# Mutations at the interface of an antibody Fv with a DUF427 domain-containing protein

The target was a DUF427 domain-containing protein: MGNKNSRPSAKSGGASMKSASWNGATLASSDKTEVVEGNQYFPPESLKREYLEASTTTSTCPWKGQAHYYNLKVDGKVNKDAAFYYPQPKDAAKQIKDHVAFWKGVTVK

The starting Fv was: VH: QVQLQESGPGLVKPSQTLSLTCSFSGFSFSTDYYALGWIRQPSGKGLEWLAYIIWDDEKDYNPSLKSRLTISKDTSKNQVSLKITSVTAADTAVYFCARTRGNRFAYWGQGTLVTVSS VL: DIQMTQSTSSLSASVGDRVTITCRASQRINKVLAWYQQKPGKAVKLLIYYADILQSGVPSRFSGSGSGTDYTLTISSLQQEDFATYFCQQNSDDPPTFGQGTKLEIK

This is the structural model for those sequences.
């Protein structure tokens, strides 16, 4: 009958527009973010990729999988590893596949 | 105001099953995407990760202990439980529950001491 | 599994001292390292993550540094409430593993 592993039912009636900014630039803007562990995860199509540089840094979340990172580059300034995403998330986090979250001084509002 | 509180039996005899409960507040698996883990610390020794349980009821266990461990949750009660079968003196430890954030444990309980003694 | 080693099990210090606690990983962990403070009967507190980022609400006298396999936690001016046990932890790769802890005691 029911799936006891079903996704939490707390979806609000409408997602608000979220944006991420750093050093005067908008890095992403979307009304289709996912919230996981309190982080806003922006869909890949919402990213301003001209500000993103791949990093060799990885880390592991035991239930989301391996995180990969971007450096932010805006107007000659660099914020190392300030964005992260899960390209091959575990099943419990499949809704954020390739979505990007920001930290290290990035403003998300 | 995320809070976690462990409870356990205090004293368990060898060969019995140790049962632990983590009660939590400030979040819920019915509304939020989180995982909780159990970690233990034998007296004067380092911390050892035991198990995770995830919002979708997936579970992961320390391979060296997997045959003796069972983790479960009761989402309506905001509780996670751990059972360890066939305990020995090596299972004497302080037992902690903790909530993950990425690659780290952002919130922990105060721990509960369990002694295995004949 | 990645082994985390804290070579010093106990340190004695006085209020006002600068204290450094070290942690070594058995392989490179790319700064994926956290520091925790443990006091008996109290919840463990996350202090530092990603080797050098201070957790919100943690006093600025705490700092972290390091790269590769060698990491440090520094308390720049020790306070009475800082006497505790400190653990490092990695999850650059699963499973999460912890150092043995360093107990900081009043001299």
């Amino acid at each position: 009958m029911g799936n006891k592993n079903s996704r939490p039912s707390a979806k609000s009636g409408g997602a608000s527009m979220k944006s991420a900014s750093w050093n005067g630039a908008t890095l992403a803007s979307s009304d289709k973010t996912e919230v996981v562990e309190g982080n806003q995860y922006f869909p890949p199509e919402s990213l301003k990729r001209e500000y993103l540089e791949a990093s060799t840094t990885t880390s592991t979340c035991p239930w989301k999988g391996q995180a990969h990172y971007y450096n932010l580059k805006v107007d000659g300034k660099v914020n190392k590893d300030a964005a992260f995403y899960y390209p091959q998330p575990k099943d419990a986090a499949k809704q954020i596949k390739d979505h990007v979250a920001f930290w290290k001084g990035v403003t998300v509002k | 105001q995320v809070q976690l509180q462990e409870s356990g039996p205090g004293l368990v005899k060898p060969s019995q099953t140790l049962s632990l409960t983590c009660s939590f507040s400030g979040f819920s698996f019915s509304t939020d995407y989180y995982a909780l883990g159990w970690i233990r610390q034998p007296s004067g020794k380092g911390l050892e990760w035991l198990a995770y349980i995830i919002w979708d009821d997936e579970k992961d266990y320390n391979p060296s202990l997997k045959s003796r461990l069972t983790i479960s949750k009761d989402t309506s009660k905001n509780q996670v439980s751990l059972k360890i079968t066939s305990v020995t003196a090596a299972d004497t430890a302080v037992y902690f529950c903790a909530r993950t954030r990425g690659n780290r444990f952002a919130y922990w309980g105060q721990g509960t001491l369990v002694t295995v003694s004949s | 599994d990645i082994q985390m080693t804290q070579s010093t099990s106990s340190l004695s210090a006085s209020v006002g001292d600068r204290v450094t606690i070290t942690c070594r990983a058995s392989q490179r962990i790319n700064k994926v390292l956290a520091w925790y403070q443990q006091k008996p009967g109290k919840a463990v507190k996350l202090l530092i993550y990603y080797a050098d980022i201070l957790q919100s609400g943690v006093p600025s006298r705490f700092s972290g540094s390091g790269s590769g396999t060698d990491y440090t936690l520094t308390i720049s001016s020790l306070q009475q409430e800082d006497f505790a046990t400190y653990f490092c932890q990695q999850n650059s790769d699963d499973p999460p593993t912890f150092g043995q802890g360093t107990k900081l005691e009043i001299k």

Nothing here was measured: the structures were computed, and every judgment about binding was inferred from them.

## The heavy-chain loops and the light-chain flank

Trial 1 introduced H:Gly102His + L:Val32Tyr (numbering is sequential along each chain; H: and L: mark the heavy and light chains, and target residues have no prefix). The glycine backbone had hydrogen-bonded to Glu37, and the valine had rested against Ser59. The calculation disfavored the pair relative to the starting design, which remained the template, or running best. No reliable binding geometry emerged, so neither enlargement could be singled out.

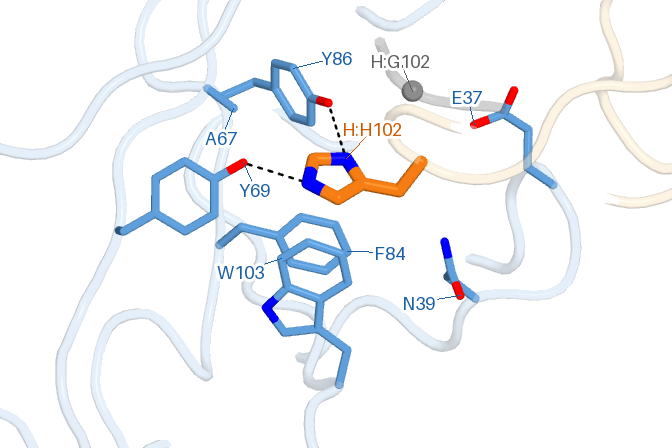
H:Gly102His near Glu37, Tyr69 and Tyr86, with the old residue gray, the new one orange and target residues blue. In every panel, a dashed line is a polar contact in that particular model; the discussion ignores those that don't recur across predictions.

Trial 2 tested H:Tyr33Asn + H:Thr100Leu. The tyrosine had contacted Arg7, Pro8, Val36 and the Glu37 backbone, while the threonine had hydrogen-bonded to Glu37 and Trp63. This variant was disfavored. Asparagine only grazed the target, and leucine leaned on Pro62, probably too little to replace the lost contacts.

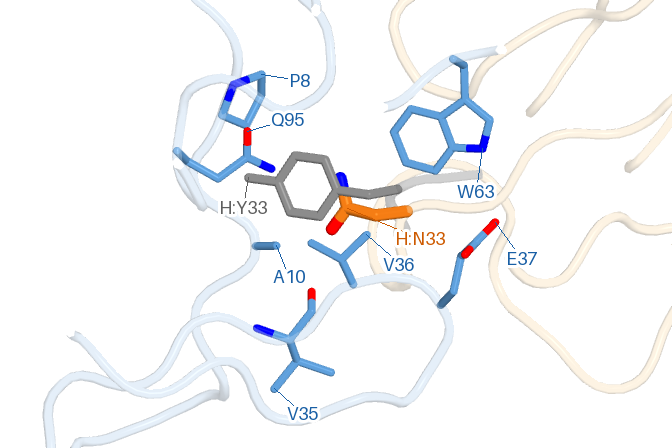
H:Tyr33Asn beside Val35, Val36 and Glu37.

In trial 3, L:Tyr49Trp + L:Tyr50Lys replaced two rings lying against Trp103. The calculation strongly disfavored the change and could not place the Fv with confidence. Losing the aromatic surface of L:Tyr50 was one possible cause.

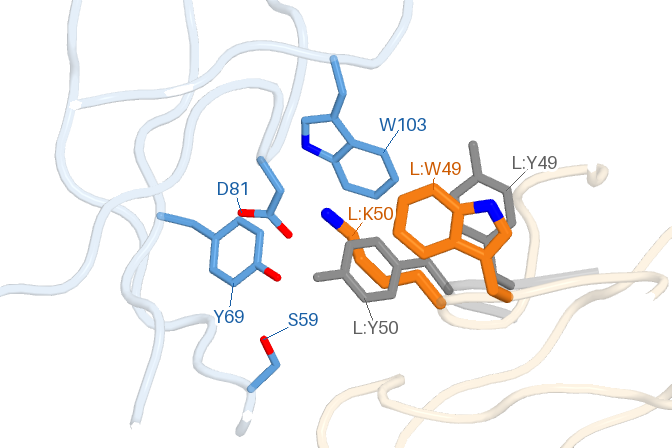
L:Tyr49Trp + L:Tyr50Lys laid onto the template's pose, near Asp81 and Trp103.

Trial 4, L:Ile53Leu + L:Ser92Leu, altered an isoleucine touching Trp103 and Lys104 and a serine whose backbone bonded to Thr60. It was strongly disfavored. With no dependable complex to inspect, crowding near Thr60 remained a conjecture.

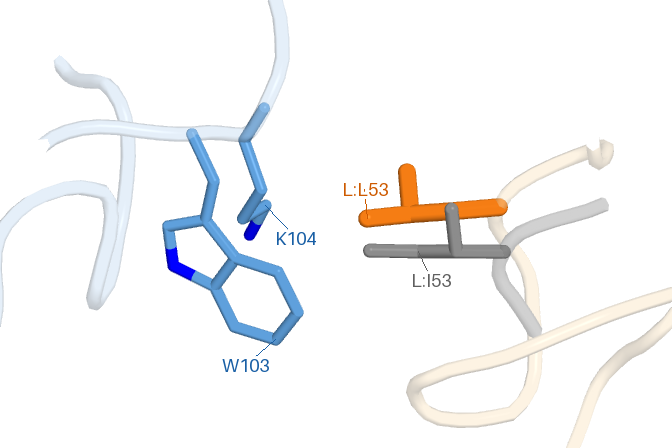
L:Ile53Leu beside Trp103 and Lys104.

## The surroundings of Glu37 and Trp63

Trial 5 combined H:Tyr33Arg + H:Arg101Asp. The tyrosine had lain against Arg7, Pro8 and Val36, and the arginine had hydrogen-bonded to Asn39. The calculation favored this pair, which became the template. H:Arg33 formed a salt bridge with Glu34, touched Val36 and Gln95, and kept the backbone bond to Glu37. H:Asp101 sat near the like charge of Glu37, so its contacts suggested no benefit, although either mutation could have contributed.

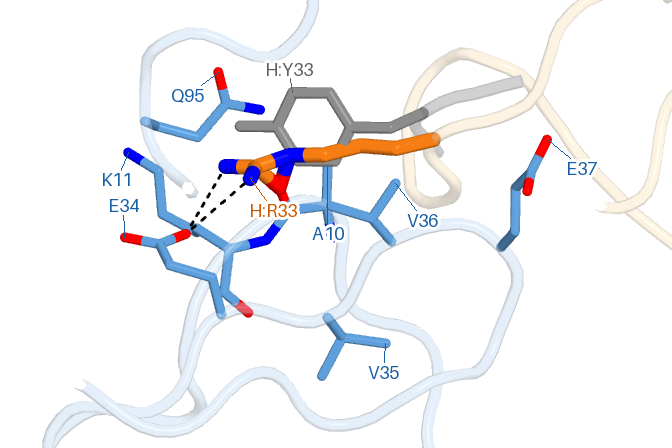
H:Tyr33Arg among Glu34, Val36 and Gln95.

Trial 6 made H:Asp32Glu + H:Thr100Lys, where the aspartate had only brushed Ser9 and the threonine had bonded to Glu37 and Trp63. The result was strongly disfavored, and its orientation was uncertain. Although lysine complements the charge of Glu37, it may have been too long for this site.

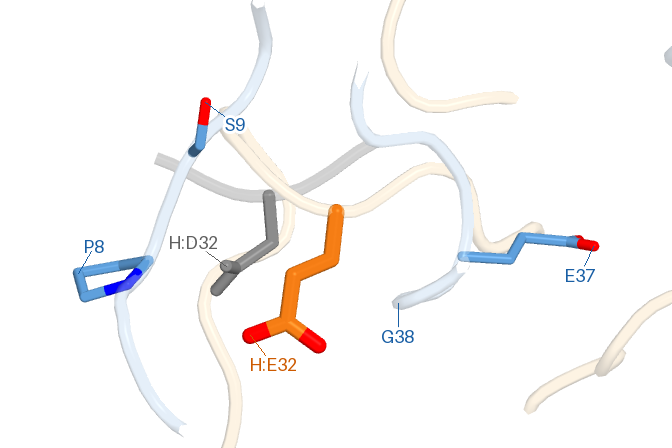
H:Asp32Glu laid onto the template's pose, near Ser9 and Glu37.

In trial 7, H:Ile54Lys + L:Ser92Gln changed an isoleucine covering Trp63 and Ala92 and the serine bonded to Thr60. The calculation strongly disfavored the variant and gave no trustworthy arrangement. Burying a charge against Trp63 was a plausible cost, as was enlarging the serine.

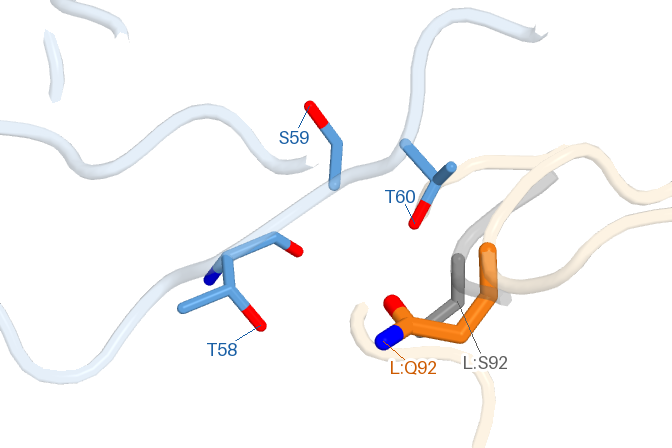
L:Ser92Gln laid onto the template's pose, beside Thr58, Ser59 and Thr60.

Trial 8 paired H:Asp60Glu + H:Gly102His. The aspartate had scarcely reached Pro62 and Lys90, and the glycine had offered its backbone bond to Glu37. Strongly favored by the calculation, both mutations entered the template. The longer glutamate formed a salt bridge with Lys90 and met Pro62 and Trp63. Histidine settled against Phe84, Tyr86 and Trp103, hydrogen-bonded to Tyr69 and Tyr86, and made backbone bonds to Glu37 and Lys64. A polar ring seemed well suited to this aromatic pocket, casting suspicion on L:Val32Tyr in trial 1, though the templates differed.

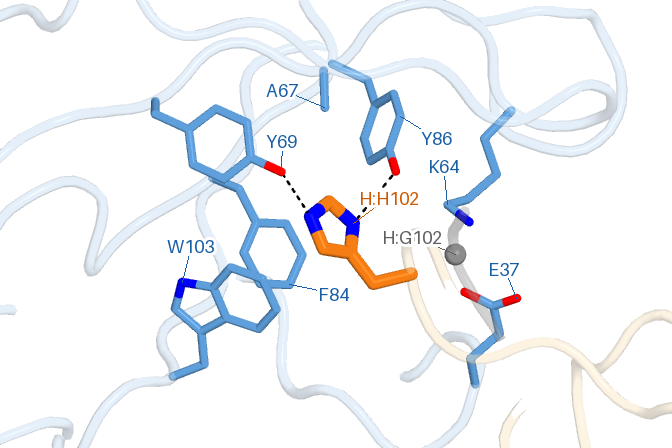
H:Gly102His among Tyr69, Phe84, Tyr86 and Trp103.

## The surfaces around Pro62 and Trp103

Trial 9 examined L:Tyr49Trp + L:Pro96Tyr, at positions touching Trp103 and Pro62, respectively. The calculation was essentially indifferent, and the template stood. Both replacements kept those partners and tryptophan added Lys104, but H:Glu60 and H:His102 lost contacts, perhaps cancelling the gain. This tolerance pointed toward L:Tyr50Lys as the liability in trial 3.

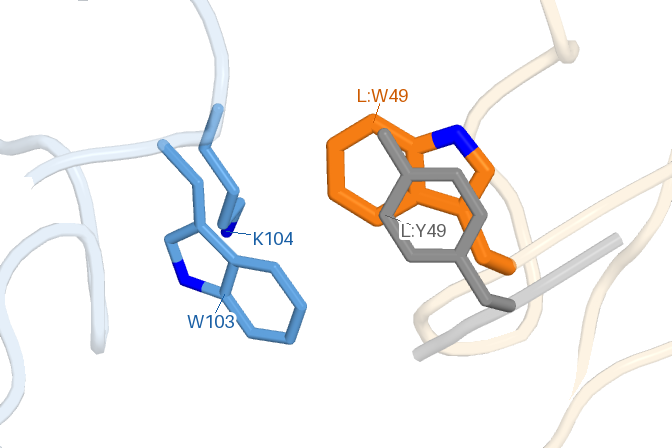
L:Tyr49Trp beside Trp103 and Lys104.

Trial 10, H:Ala35Tyr + H:Thr100Glu, replaced an alanine against Trp63 and the threonine bonded to Glu37 and Trp63. It was strongly disfavored. Tyrosine reached Pro62 as well as Trp63, but glutamate brought a negative charge next to Glu37. Repulsion, possibly with crowding from the ring, likely outweighed the added packing.

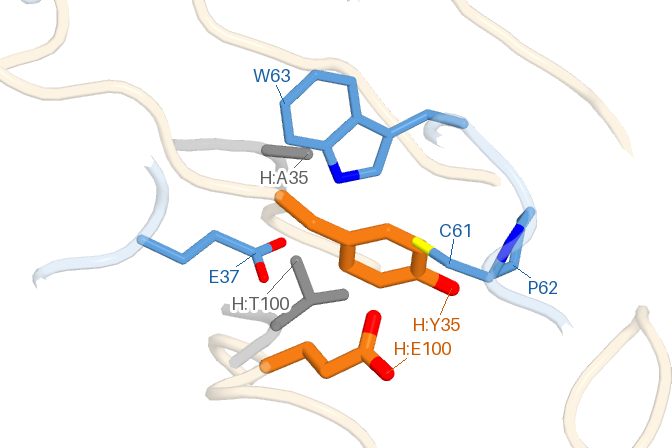
H:Ala35Tyr + H:Thr100Glu near Glu37, Pro62 and Trp63.

In trial 11, H:Asp101Arg + H:Arg104Ser exchanged an aspartate, by then bonded to Asn39 near Glu37, and an arginine resting on Trp103. The calculation disfavored the exchange. The restored H:Arg101 kept the Asn39 bond, whereas serine made no lasting contact. Uncovering Trp103 may have cost more than relieving the repulsion returned.

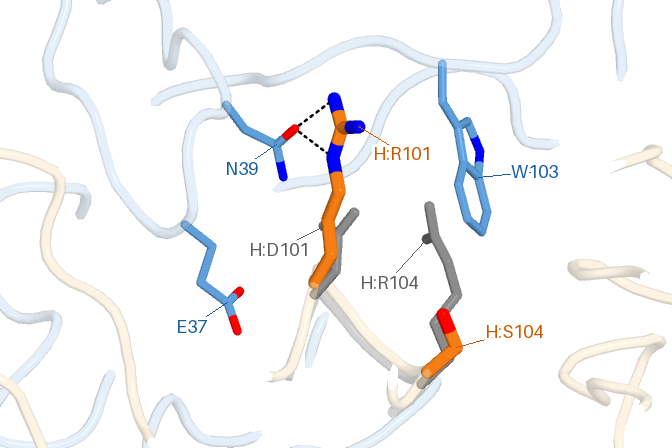
H:Asp101Arg + H:Arg104Ser with Glu37, Asn39 and Trp103.

Trial 12 introduced H:Asp56Asn + H:Thr100Pro. The aspartate had touched Ala92, and the threonine still bonded to Glu37 and Trp63. The pair was favored and carried forward as the template. Asparagine stayed on Ala92 while proline merely skimmed Glu37, so the contacts did not explain the gain. Proline may have stiffened CDR-H3, or removing a charge near Asp91 may have helped; the threonine's hydrogen bonds were apparently dispensable.

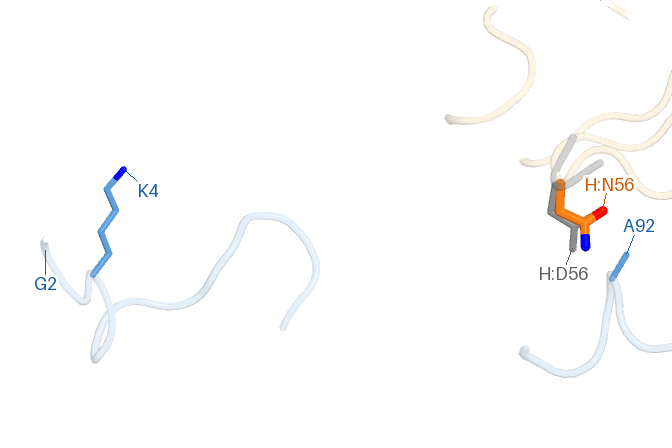
H:Asp56Asn near Lys4 and Ala92.

Trial 13 tested H:Tyr52Met + L:Pro96Ile. Both original residues had contacted Pro62, and the tyrosine also Trp63. Neither favored nor disfavored, the variant was not adopted. The replacements met the same partners, suggesting that this patch accepted several nonpolar shapes.

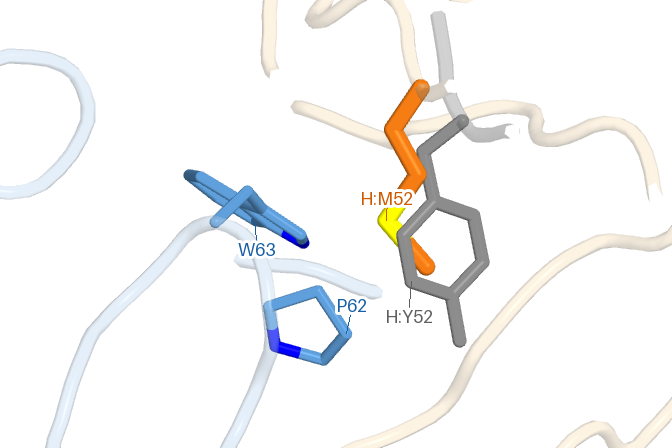
H:Tyr52Met against Pro62 and Trp63.

## The strands bearing Thr60 and Val36

Trial 14 made H:Pro100Val + L:Asp94Tyr. Proline had hardly met Glu37, while aspartate had touched Pro62 and bonded to Thr60 through both backbone and side chain. The calculation strongly disfavored this combination. Valine remained equally peripheral, and tyrosine kept only Pro62. The lost Thr60 bonds, the loss of proline's rigidity, or both could have been responsible.

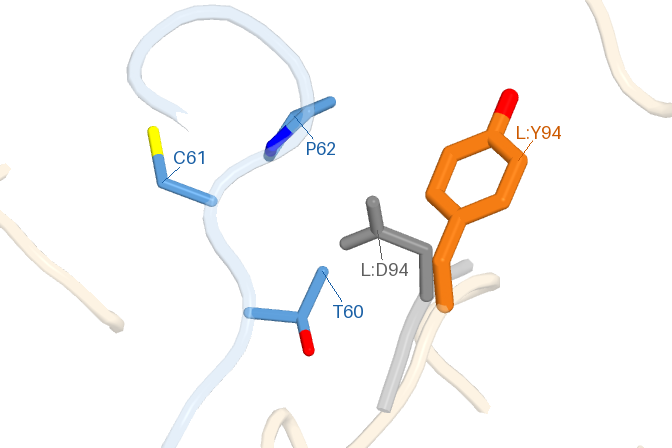
L:Asp94Tyr beside Thr60, Cys61 and Pro62.

In trial 15, H:Asp32Asn + H:Arg33Gly altered an aspartate against Val35 and an arginine engaging Glu34, Val35, Val36 and Gln95. The calculation showed no real preference, leaving the template in place. Asparagine retained Val35 and both residues kept their backbone bonds to Glu37, but the arginine's other contacts vanished. Backbone pairing therefore seemed to matter more than the salt bridge.

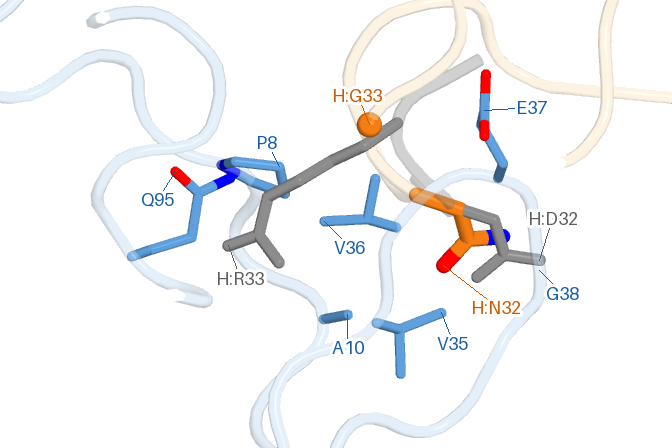
H:Asp32Asn + H:Arg33Gly along Val35, Val36 and Glu37.

Trial 16 combined H:Asn103Trp + L:Asp94Trp. The asparagine had bonded to Tyr69 and touched the target's Trp103, and the aspartate had engaged Thr60 and Pro62. This design was disfavored. H:Trp103 preserved both contacts and added Ser59, while L:Trp94 lay on Thr60 and Pro62, keeping only the backbone bond. The missing side-chain bond to Thr60 offered one explanation, consistent with trial 14.

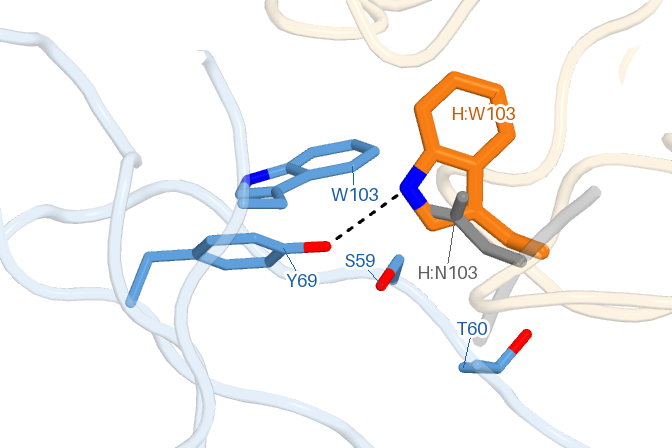
H:Asn103Trp near the target's Ser59, Tyr69 and Trp103.

Trial 17, H:Arg33Tyr + H:Glu58Ile, replaced the arginine paired with Glu34 and a glutamate close to the like-charged Asp91. The calculation disfavored it. Tyrosine returned to Arg7 and Pro8, and isoleucine lay against Asp91 and Ala92. These contacts did not readily explain the result, though trial 5 had also favored the design lacking this tyrosine.

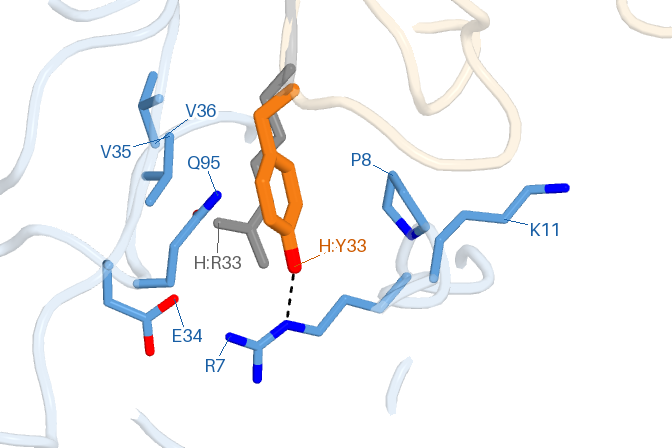
H:Arg33Tyr among Arg7, Pro8, Glu34 and Val36.

## The interface as a whole

The best design was the template from trial 12, strongly favored over the start and with a confidently predicted interface. It carried H:Tyr33Arg + H:Asp56Asn + H:Asp60Glu + H:Thr100Pro + H:Arg101Asp + H:Gly102His.

Its sequence was: VH: QVQLQESGPGLVKPSQTLSLTCSFSGFSFSTDRYALGWIRQPSGKGLEWLAYIIWNDEKEYNPSLKSRLTISKDTSKNQVSLKITSVTAADTAVYFCARPDHNRFAYWGQGTLVTVSS VL: DIQMTQSTSSLSASVGDRVTITCRASQRINKVLAWYQQKPGKAVKLLIYYADILQSGVPSRFSGSGSGTDYTLTISSLQQEDFATYFCQQNSDDPPTFGQGTKLEIK

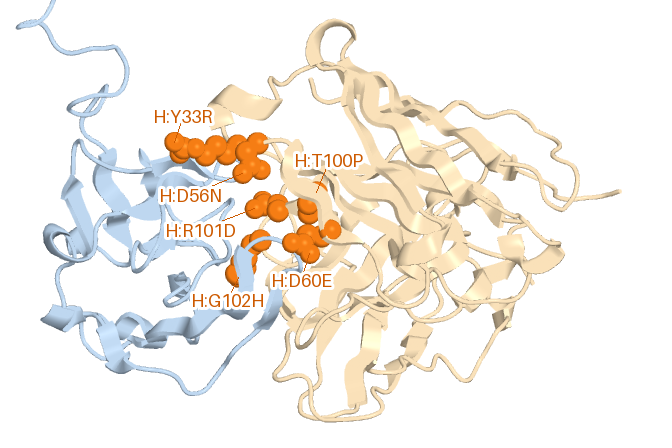
The final complex, with the target pale blue, the binder pale orange and the mutated side chains as orange spheres.

Because mutations came in pairs, individual preferences remained inferences. The predictions most favored a polar ring at H:102, among Tyr69, Phe84, Tyr86 and Trp103, together with an acid at H:60 long enough to reach Lys90. They also favored nonpolar cover for Pro62 and Trp63 from H:52 and H:54, aromatic residues at L:49 and L:50 against Trp103, and a small hydrogen-bonding side chain at L:94 beside Thr60. H:32 and H:33 appeared to serve mainly through backbone pairing with Glu37, and proline at H:100 was favored alongside a neutral amide at H:56.

The changes to avoid, by the same predictions, were long or charged residues at H:100, lysine at H:54 or L:50, large rings at L:94, and probably added bulk at H:35, L:32 or L:92.